The starting design was an antibody Fv with no settled position on its target, the delta subunit of a bacterial 2-oxoglutarate ferredoxin oxidoreductase. All structures and binding effects described here were computed, and none was tested by experiment.

Target sequence: MEPKVIIDEERCKSCGLCVSVCPKHVLRISDRINLKGYHPVELFDNEGCISCGFCYIICPDRAIVEVRRPEKAQV

Starting design: VH: QVQLVQSGAEVKKPGASVKVSCKAFGYTFTSDYIHWVRQAPGQGLEWVGWIDPYNGNTNYAQKFQGRVTMTRDTSISTAYMELSRLRSDDTAVYYCARYEETDEYYETIVYWGQGTMVTVSS VL: DIQMTQSPSSVSASVGDRVTIACRASQSVYDYLNWYQQRPGKAPQLLIYAADSLESGVPSRFSGSGSGTDFTLTINSLQPEDFATYYCQQLLPTSYTFGGGTKLEIK

In silico complex, binder last:
Amino acid sequence: MEPKVIIDEERCKSCGLCVSVCPKHVLRISDRINLKGYHPVELFDNEGCISCGFCYIICPDRAIVEVRRPEKAQV
Amino acid sequence: QVQLVQSGAEVKKPGASVKVSCKAFGYTFTSDYIHWVRQAPGQGLEWVGWIDPYNGNTNYAQKFQGRVTMTRDTSISTAYMELSRLRSDDTAVYYCARYEETDEYYETIVYWGQGTMVTVSS
Amino acid sequence: DIQMTQSPSSVSASVGDRVTIACRASQSVYDYLNWYQQRPGKAPQLLIYAADSLESGVPSRFSGSGSGTDFTLTINSLQPEDFATYYCQQLLPTSYTFGGGTKLEIK
């Protein structure tokens, strides 16, 4: 299944705002390190995601590029 | 069946505090925010804040910052809202509510508790 | 917090009339906007979600439109049960503010 949340890991600065705002708790800061030295956020439970878009709205670094909804066109 | 059951009515004097409970049934308590909304007699709806029962994180409306504390006890699936330094204009019905989106997205199912009347009078 | 300005604050209308209620946000809320109906003595009930989507079981005479900052609820051909108070609510995660409400009264 394609990810419901599309993340550009190189833009992520590990601020955790998207993790804290996720009502389904499907995001976490990963163990990976991006080229800038940050641990990027990851979607670890795609099925639990409800495509609400809160992570996209809150991200100050535009690391959340897109949120896909199975039955409605992405905005 | 999803249900939110709140504690009973309270009568308080100005300067006191009140703590309202909201017990959740019929779903995984930690899966969604619990919101608190109040309505003074004859007045509109006013969002007070939310708590995320999963981790205890809270977010309060600016008007209530410093006077409201939201907590939860996951072992009994219960959320709490405490409002301190009560004033007569805090007299209102206080609702807890749960928002749920369905697979059809943007559809928000809202489950309301029955409301708790808090009366602040001298 | 995002301010939600709802107008008019009250309206008098007759059965069969068409009524339009407006809601304006102080900044873009995209389409994260709900409309609720509240009858006296009852909790609010969801009518419209995502600005323009009709909740299941809500009569088709209700419709919503708008995006960004300007939103409209329209009720075509009012019925006696539609006399209630209507609220908009924005649902951005940092606040969940309501409009001030519109009381719809029988003329």

Residues were numbered sequentially along each chain, not by an antibody scheme.

## Variant 1: Mutations in four loops

Heavy-chain S31Y, Y54F and Y106D, together with light-chain Y30R, reduced predicted binding. Neither this variant nor its parent could be placed reliably on the target, so no contact explained the loss. The starting design remained the current lead.

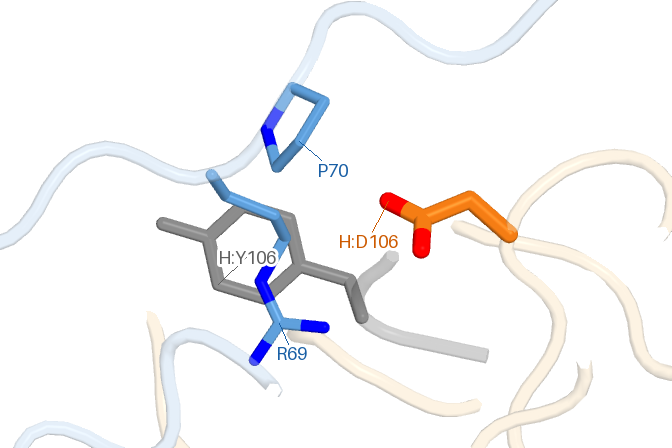
Heavy-chain Y106D near target Arg69 and Pro70, with the earlier binder overlaid on the new pose (old side chain gray, new orange, target residues blue). Only one of the repeated predictions is pictured each time, with dashes for its possible hydrogen bonds; the text counts only contacts that most of the models share.

## Variant 2: Tryptophan in CDR-L3

Light-chain L91W left predicted binding essentially unchanged and was not kept. The leucine's placement had been uncertain, and the larger indole ring found no consistent partner on the target.

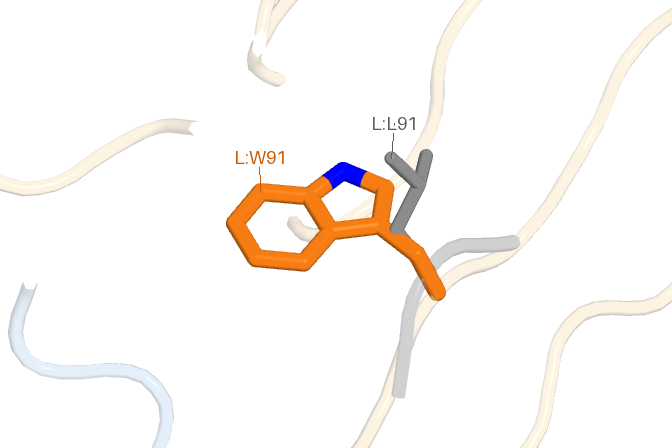
Light-chain L91W, with the earlier binder overlaid on the new pose and no target residue near enough to draw.

## Variant 3: Glycine in CDR-L3

The light-chain L92G variant was predicted to bind better and became the current lead. The antibody now had a defined position, in which Gly92 only grazed target Phe54. Removing bulk or freeing the backbone may have let the loop settle against the target.

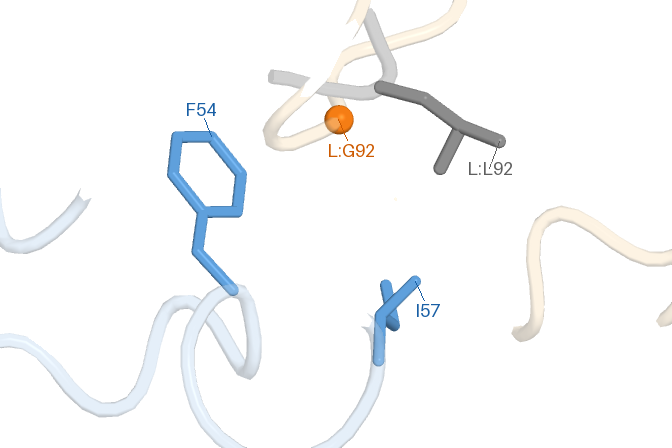
Light-chain L92G beside target Phe54 and Ile57.

## Variant 4: Acid to amide in CDR-H3

Heavy-chain E101Q made no appreciable difference to predicted affinity and was set aside. Both side chains lay against target Ile50. The glutamine added a hydrogen bond to that residue's backbone, and the heavy-chain Ser31 backbone gained one to target Lys24. Such bonds replace bonds to water, which may explain the lack of net benefit.

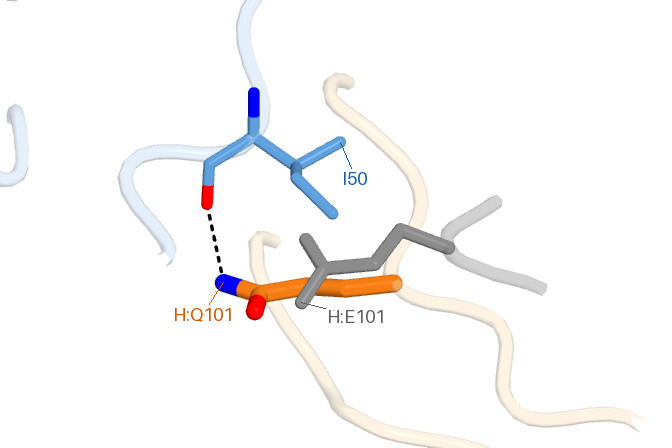
Heavy-chain E101Q next to target Ile50.

## Variant 5: Aspartate in CDR-H1

With heavy-chain Y33D, predicted affinity was far lower, and the lead stood. Tyr33 had rested on target Pro23 and hydrogen-bonded to the backbone of target Val21; with aspartate, the complex lost its defined arrangement. A short, charged side chain was probably a poor substitute for a ring over this nonpolar patch.

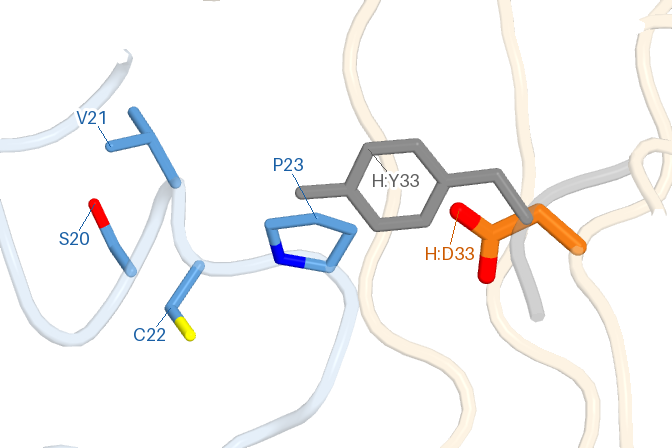
Heavy-chain Y33D with target Ser20, Val21, Cys22 and Pro23.

## Variant 6: Acid to amide in CDR-H2

Heavy-chain D52N was computed to be strongly unfavorable and was discarded. Asp52 had pressed against target His25 and hydrogen-bonded to it, whereas the variant had no reliable binding position. Since asparagine is nearly the same size, the charge or hydrogen-accepting ability of the carboxylate appeared to matter.

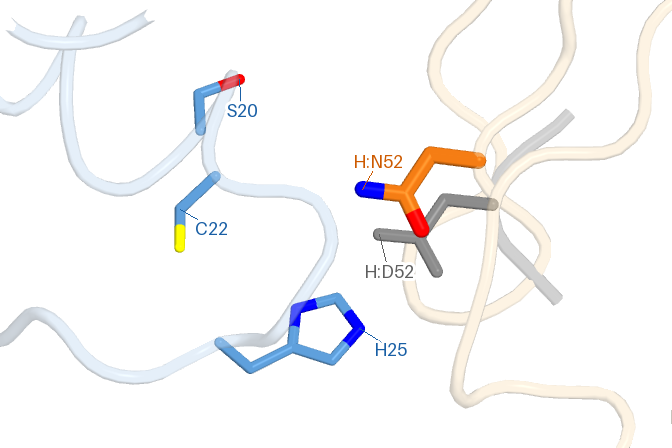
Heavy-chain D52N with target Ser20, Cys22 and His25.

## Variant 7: Methionine in CDR-H1

Heavy-chain I34M improved predicted binding and was carried forward. Neither residue made lasting contact with the target, although the nearby heavy-chain Ser31 backbone gained a hydrogen bond to target Lys24. That bond had appeared without benefit in variant 4, so the contacts alone did not explain the gain; subtle repacking beneath the loop was one possibility.

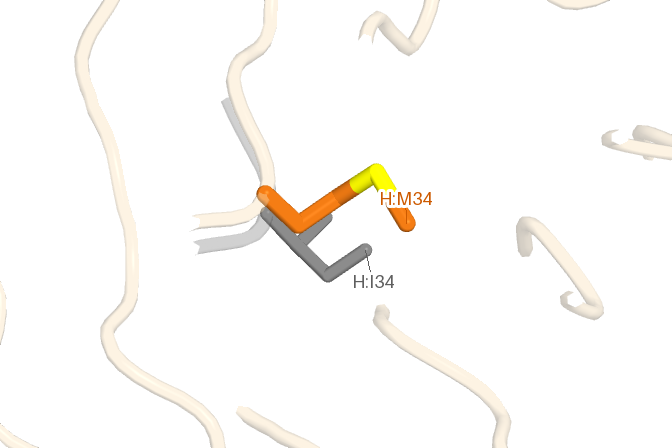
Heavy-chain I34M, with no target residue close enough to show.

## Variant 8: Polar mutations in both chains

Combining heavy-chain S31T and D32N with light-chain S53N and L91D made the antibody much less likely to bind, by the model, and none was retained. In the lead, target Lys24 had formed a salt bridge with heavy-chain Asp32 and a hydrogen bond with the Ser31 backbone. Light-chain Leu91 had brushed target Phe54, while light-chain Ser53 had no regular partner. The variant could not be positioned with confidence. Neutralizing the salt bridge or bringing a charge near Phe54 could have contributed, but the effects were not separable.

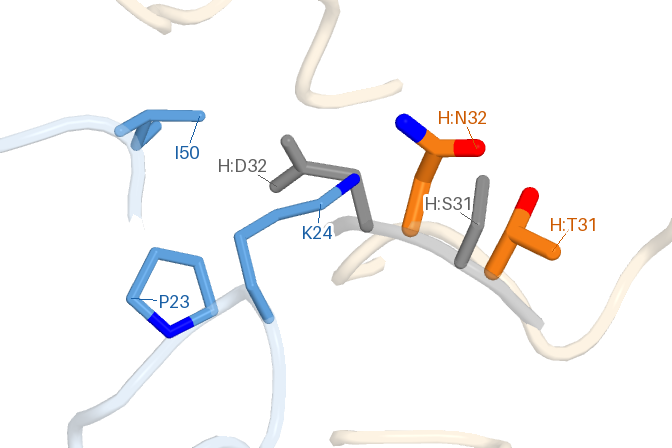
Heavy-chain S31T and D32N near target Pro23, Lys24 and Ile50.

## Variant 9: Asparagine in CDR-L1

The light-chain Y32N variant was predicted to bind worse, so tyrosine stayed. Its ring had covered target Cys52, Gly53 and Ile57. Asparagine instead touched target Phe54 and hydrogen-bonded to the Cys52 backbone, and the antibody shifted. Light-chain Tyr30 gained a bond to the backbone of target Val67, but heavy-chain Ser31 lost its bond to target Lys24, and heavy-chain Asp52 its packing against target His25. The new polar contacts apparently could not replace a broad aromatic surface.

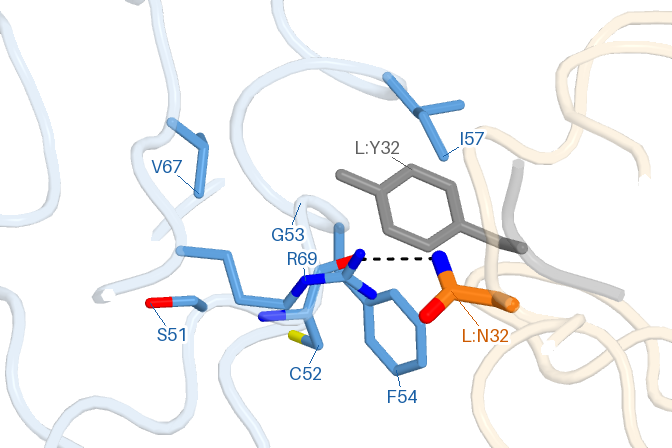
Light-chain Y32N among target residues including Cys52, Gly53, Phe54 and Ile57.

## Variant 10: Tryptophan in CDR-H1

Predicted affinity was higher with heavy-chain Y33W, which entered the lead. Tryptophan gave up the tyrosine's hydrogen bond to the target Val21 backbone, but extended the packing from Pro23 alone to Val21, Pro23 and Phe54. Light-chain Tyr32 also gained a bond to the target Cys52 backbone, and heavy-chain Arg98 no longer lay near the like-charged target Lys24. Taken with Y33D, this suggested that nonpolar coverage mattered more here than the hydroxyl.

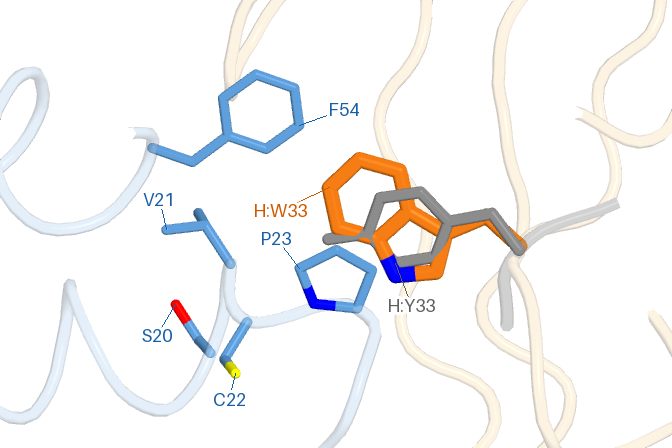
Heavy-chain Y33W with target residues including Val21, Pro23 and Phe54.

## Variant 11: Four mutations around the interface

Heavy-chain Y54Q and D103T, with light-chain Y30D and G92A, greatly reduced predicted binding and were dropped. In the heavy chain, Gln54 kept the tyrosine's contact with target His25 and added a hydrogen bond, while Thr103 met target Ile50 in place of faint contacts with Lys4 and Glu47. In the light chain, position 30 lost its packing against target Tyr56 and Ile57, position 92 its slight touch on Phe54, Tyr32 its contact with Gly53, and Pro93 its contact with Ile58. This loosening of the light chain plausibly outweighed the gains, though no single mutation could be blamed.

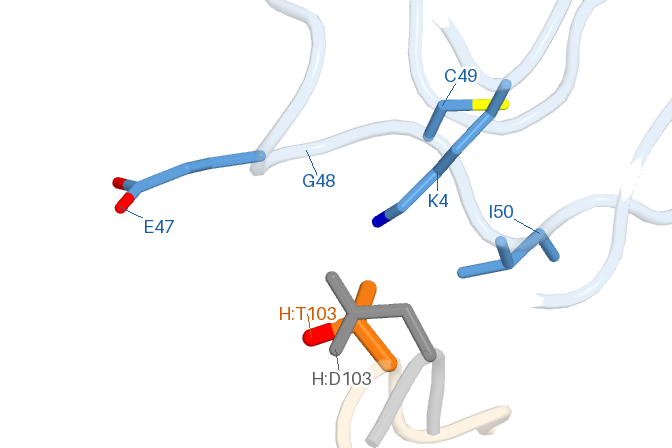
Heavy-chain D103T with target residues including Lys4, Glu47 and Ile50.

## Variant 12: Asparagine for tyrosine in CDR-H2

Heavy-chain Y54N was computed to be unfavorable and was not adopted. Asparagine still lay against target His25, but heavy-chain Ser31 lost its backbone bond to target Lys24, and light-chain Tyr32 parted from target Gly53. The larger ring may have helped steady the whole antibody.

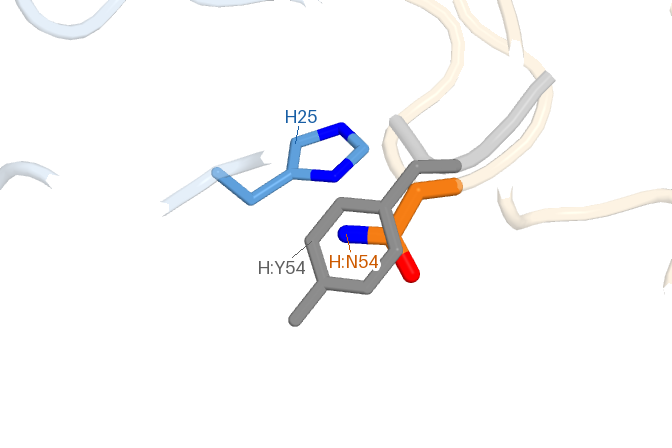
Heavy-chain Y54N beside target His25.

## Variant 13: Mutations in both CDR3 loops

Heavy-chain E101Q, E107L and I109M plus light-chain L91Y improved predicted binding, and all four joined the lead. In the heavy chain, Gln101 left target Ile50 to hydrogen-bond with Lys24. Leu107 covered target Pro23 and Ile50, where glutamate had made no stable contact, and position 109 stayed out of the interface. Light-chain Tyr91 settled against target Phe54, which leucine had only skimmed.

Heavy-chain Tyr99 also reached Phe54, and heavy-chain Tyr105 engaged target Arg69 and the Pro70 backbone. In exchange, target Lys24 lost its links to heavy-chain Ser31 and Asp32, and light-chain Tyr30 left target Ile57. Added nonpolar packing was a likely source of the gain, but the credit belonged to the set.

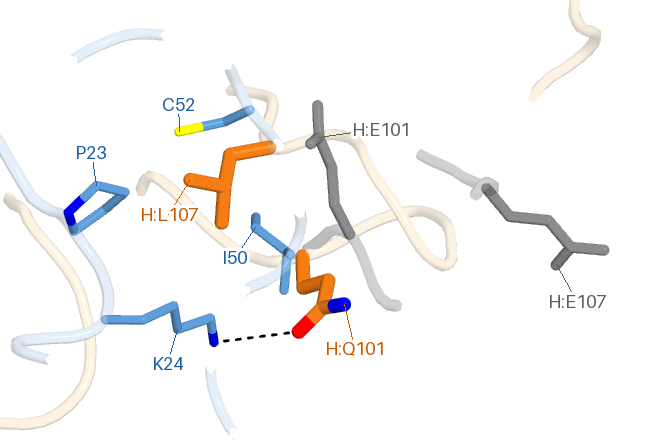
Heavy-chain E101Q and E107L with target Pro23, Lys24, Ile50 and Cys52.

## Variant 14: Mutations in CDR-H3 and CDR-L2

With heavy-chain T102V, Y106N and T108A and light-chain E55H, the antibody was more likely to bind, by the model, and became the current lead. Heavy-chain Tyr106 had packed against and hydrogen-bonded to target Arg69, which asparagine scarcely reached. The other three positions had no persistent target contact before or after, leaving the improvement unexplained by contacts.

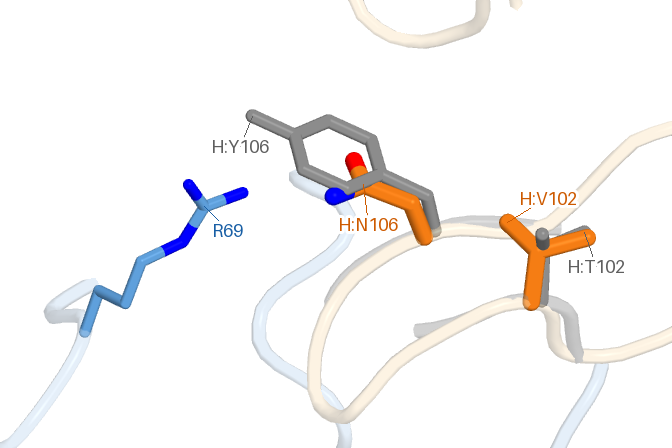
Heavy-chain Y106N and T102V with target Arg69.

## Variant 15: Proline in CDR-L3

Light-chain G92P lowered predicted affinity, and glycine was retained. A glancing contact with target Phe54 gave way to one with Ile57. Heavy-chain Gln101, Tyr105 and Leu107 gained contacts with target Ile50, Ser51 and Phe54, respectively, but heavy-chain Trp50 lost target Val21. As with leucine earlier, the result suggested that this position favored glycine's small size or backbone freedom.

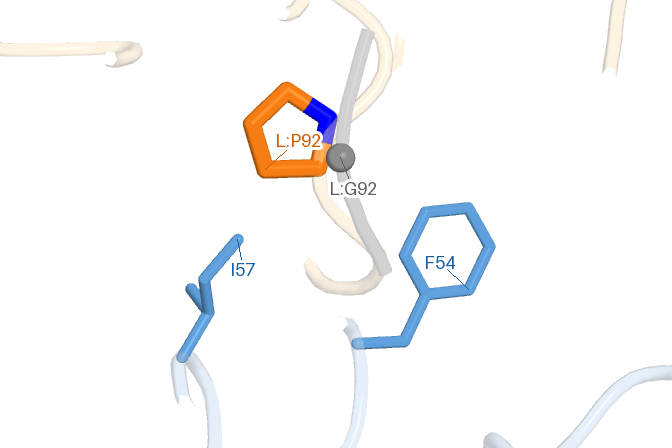
Light-chain G92P beside target Phe54 and Ile57.

## The resulting design and the target's preferences

Variant 14 was the best design overall, with a confidently modeled interface and far higher predicted affinity than the start. It carried heavy-chain Y33W, I34M, E101Q, T102V, Y106N, E107L, T108A and I109M, and light-chain E55H, L91Y and L92G.

Final design: VH: QVQLVQSGAEVKKPGASVKVSCKAFGYTFTSDWMHWVRQAPGQGLEWVGWIDPYNGNTNYAQKFQGRVTMTRDTSISTAYMELSRLRSDDTAVYYCARYEQVDEYNLAMVYWGQGTMVTVSS VL: DIQMTQSPSSVSASVGDRVTIACRASQSVYDYLNWYQQRPGKAPQLLIYAADSLHSGVPSRFSGSGSGTDFTLTINSLQPEDFATYYCQQYGPTSYTFGGGTKLEIK

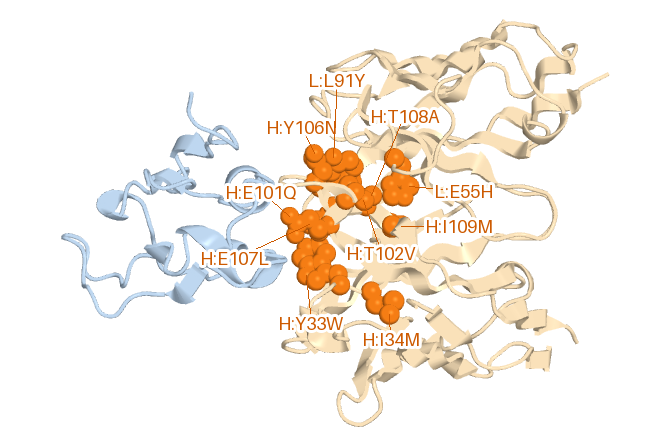
The whole final complex, with the target pale blue, the binder pale orange and side chains differing from the start as orange spheres.

The predictions favored broad aromatic and nonpolar coverage of target Val21, Pro23, Ile50, Phe54, Ile57 and Ile58. Heavy-chain Trp33, Trp50, Tyr99 and Leu107 and light-chain Tyr32, Tyr91 and Pro93 supplied it, with single mutations directly supporting large rings at heavy-chain 33 and light-chain 32. Beside this patch, target His25 was best served by a carboxylate at heavy-chain 52 and a tyrosine at heavy-chain 54. Heavy-chain Gln101 offered target Lys24 a hydrogen-bond partner, and heavy-chain Tyr105 met target Arg69 and Pro70. Glycine was preferred at light-chain 92 and methionine at heavy-chain 34, despite little or no direct contact.

The predictions argued against replacing the rings at heavy-chain 33 and 54 or light-chain 32 with short polar side chains, neutralizing heavy-chain Asp52, and enlarging or stiffening light-chain 92. An extra hydrogen bond alone was no reliable sign of higher predicted affinity.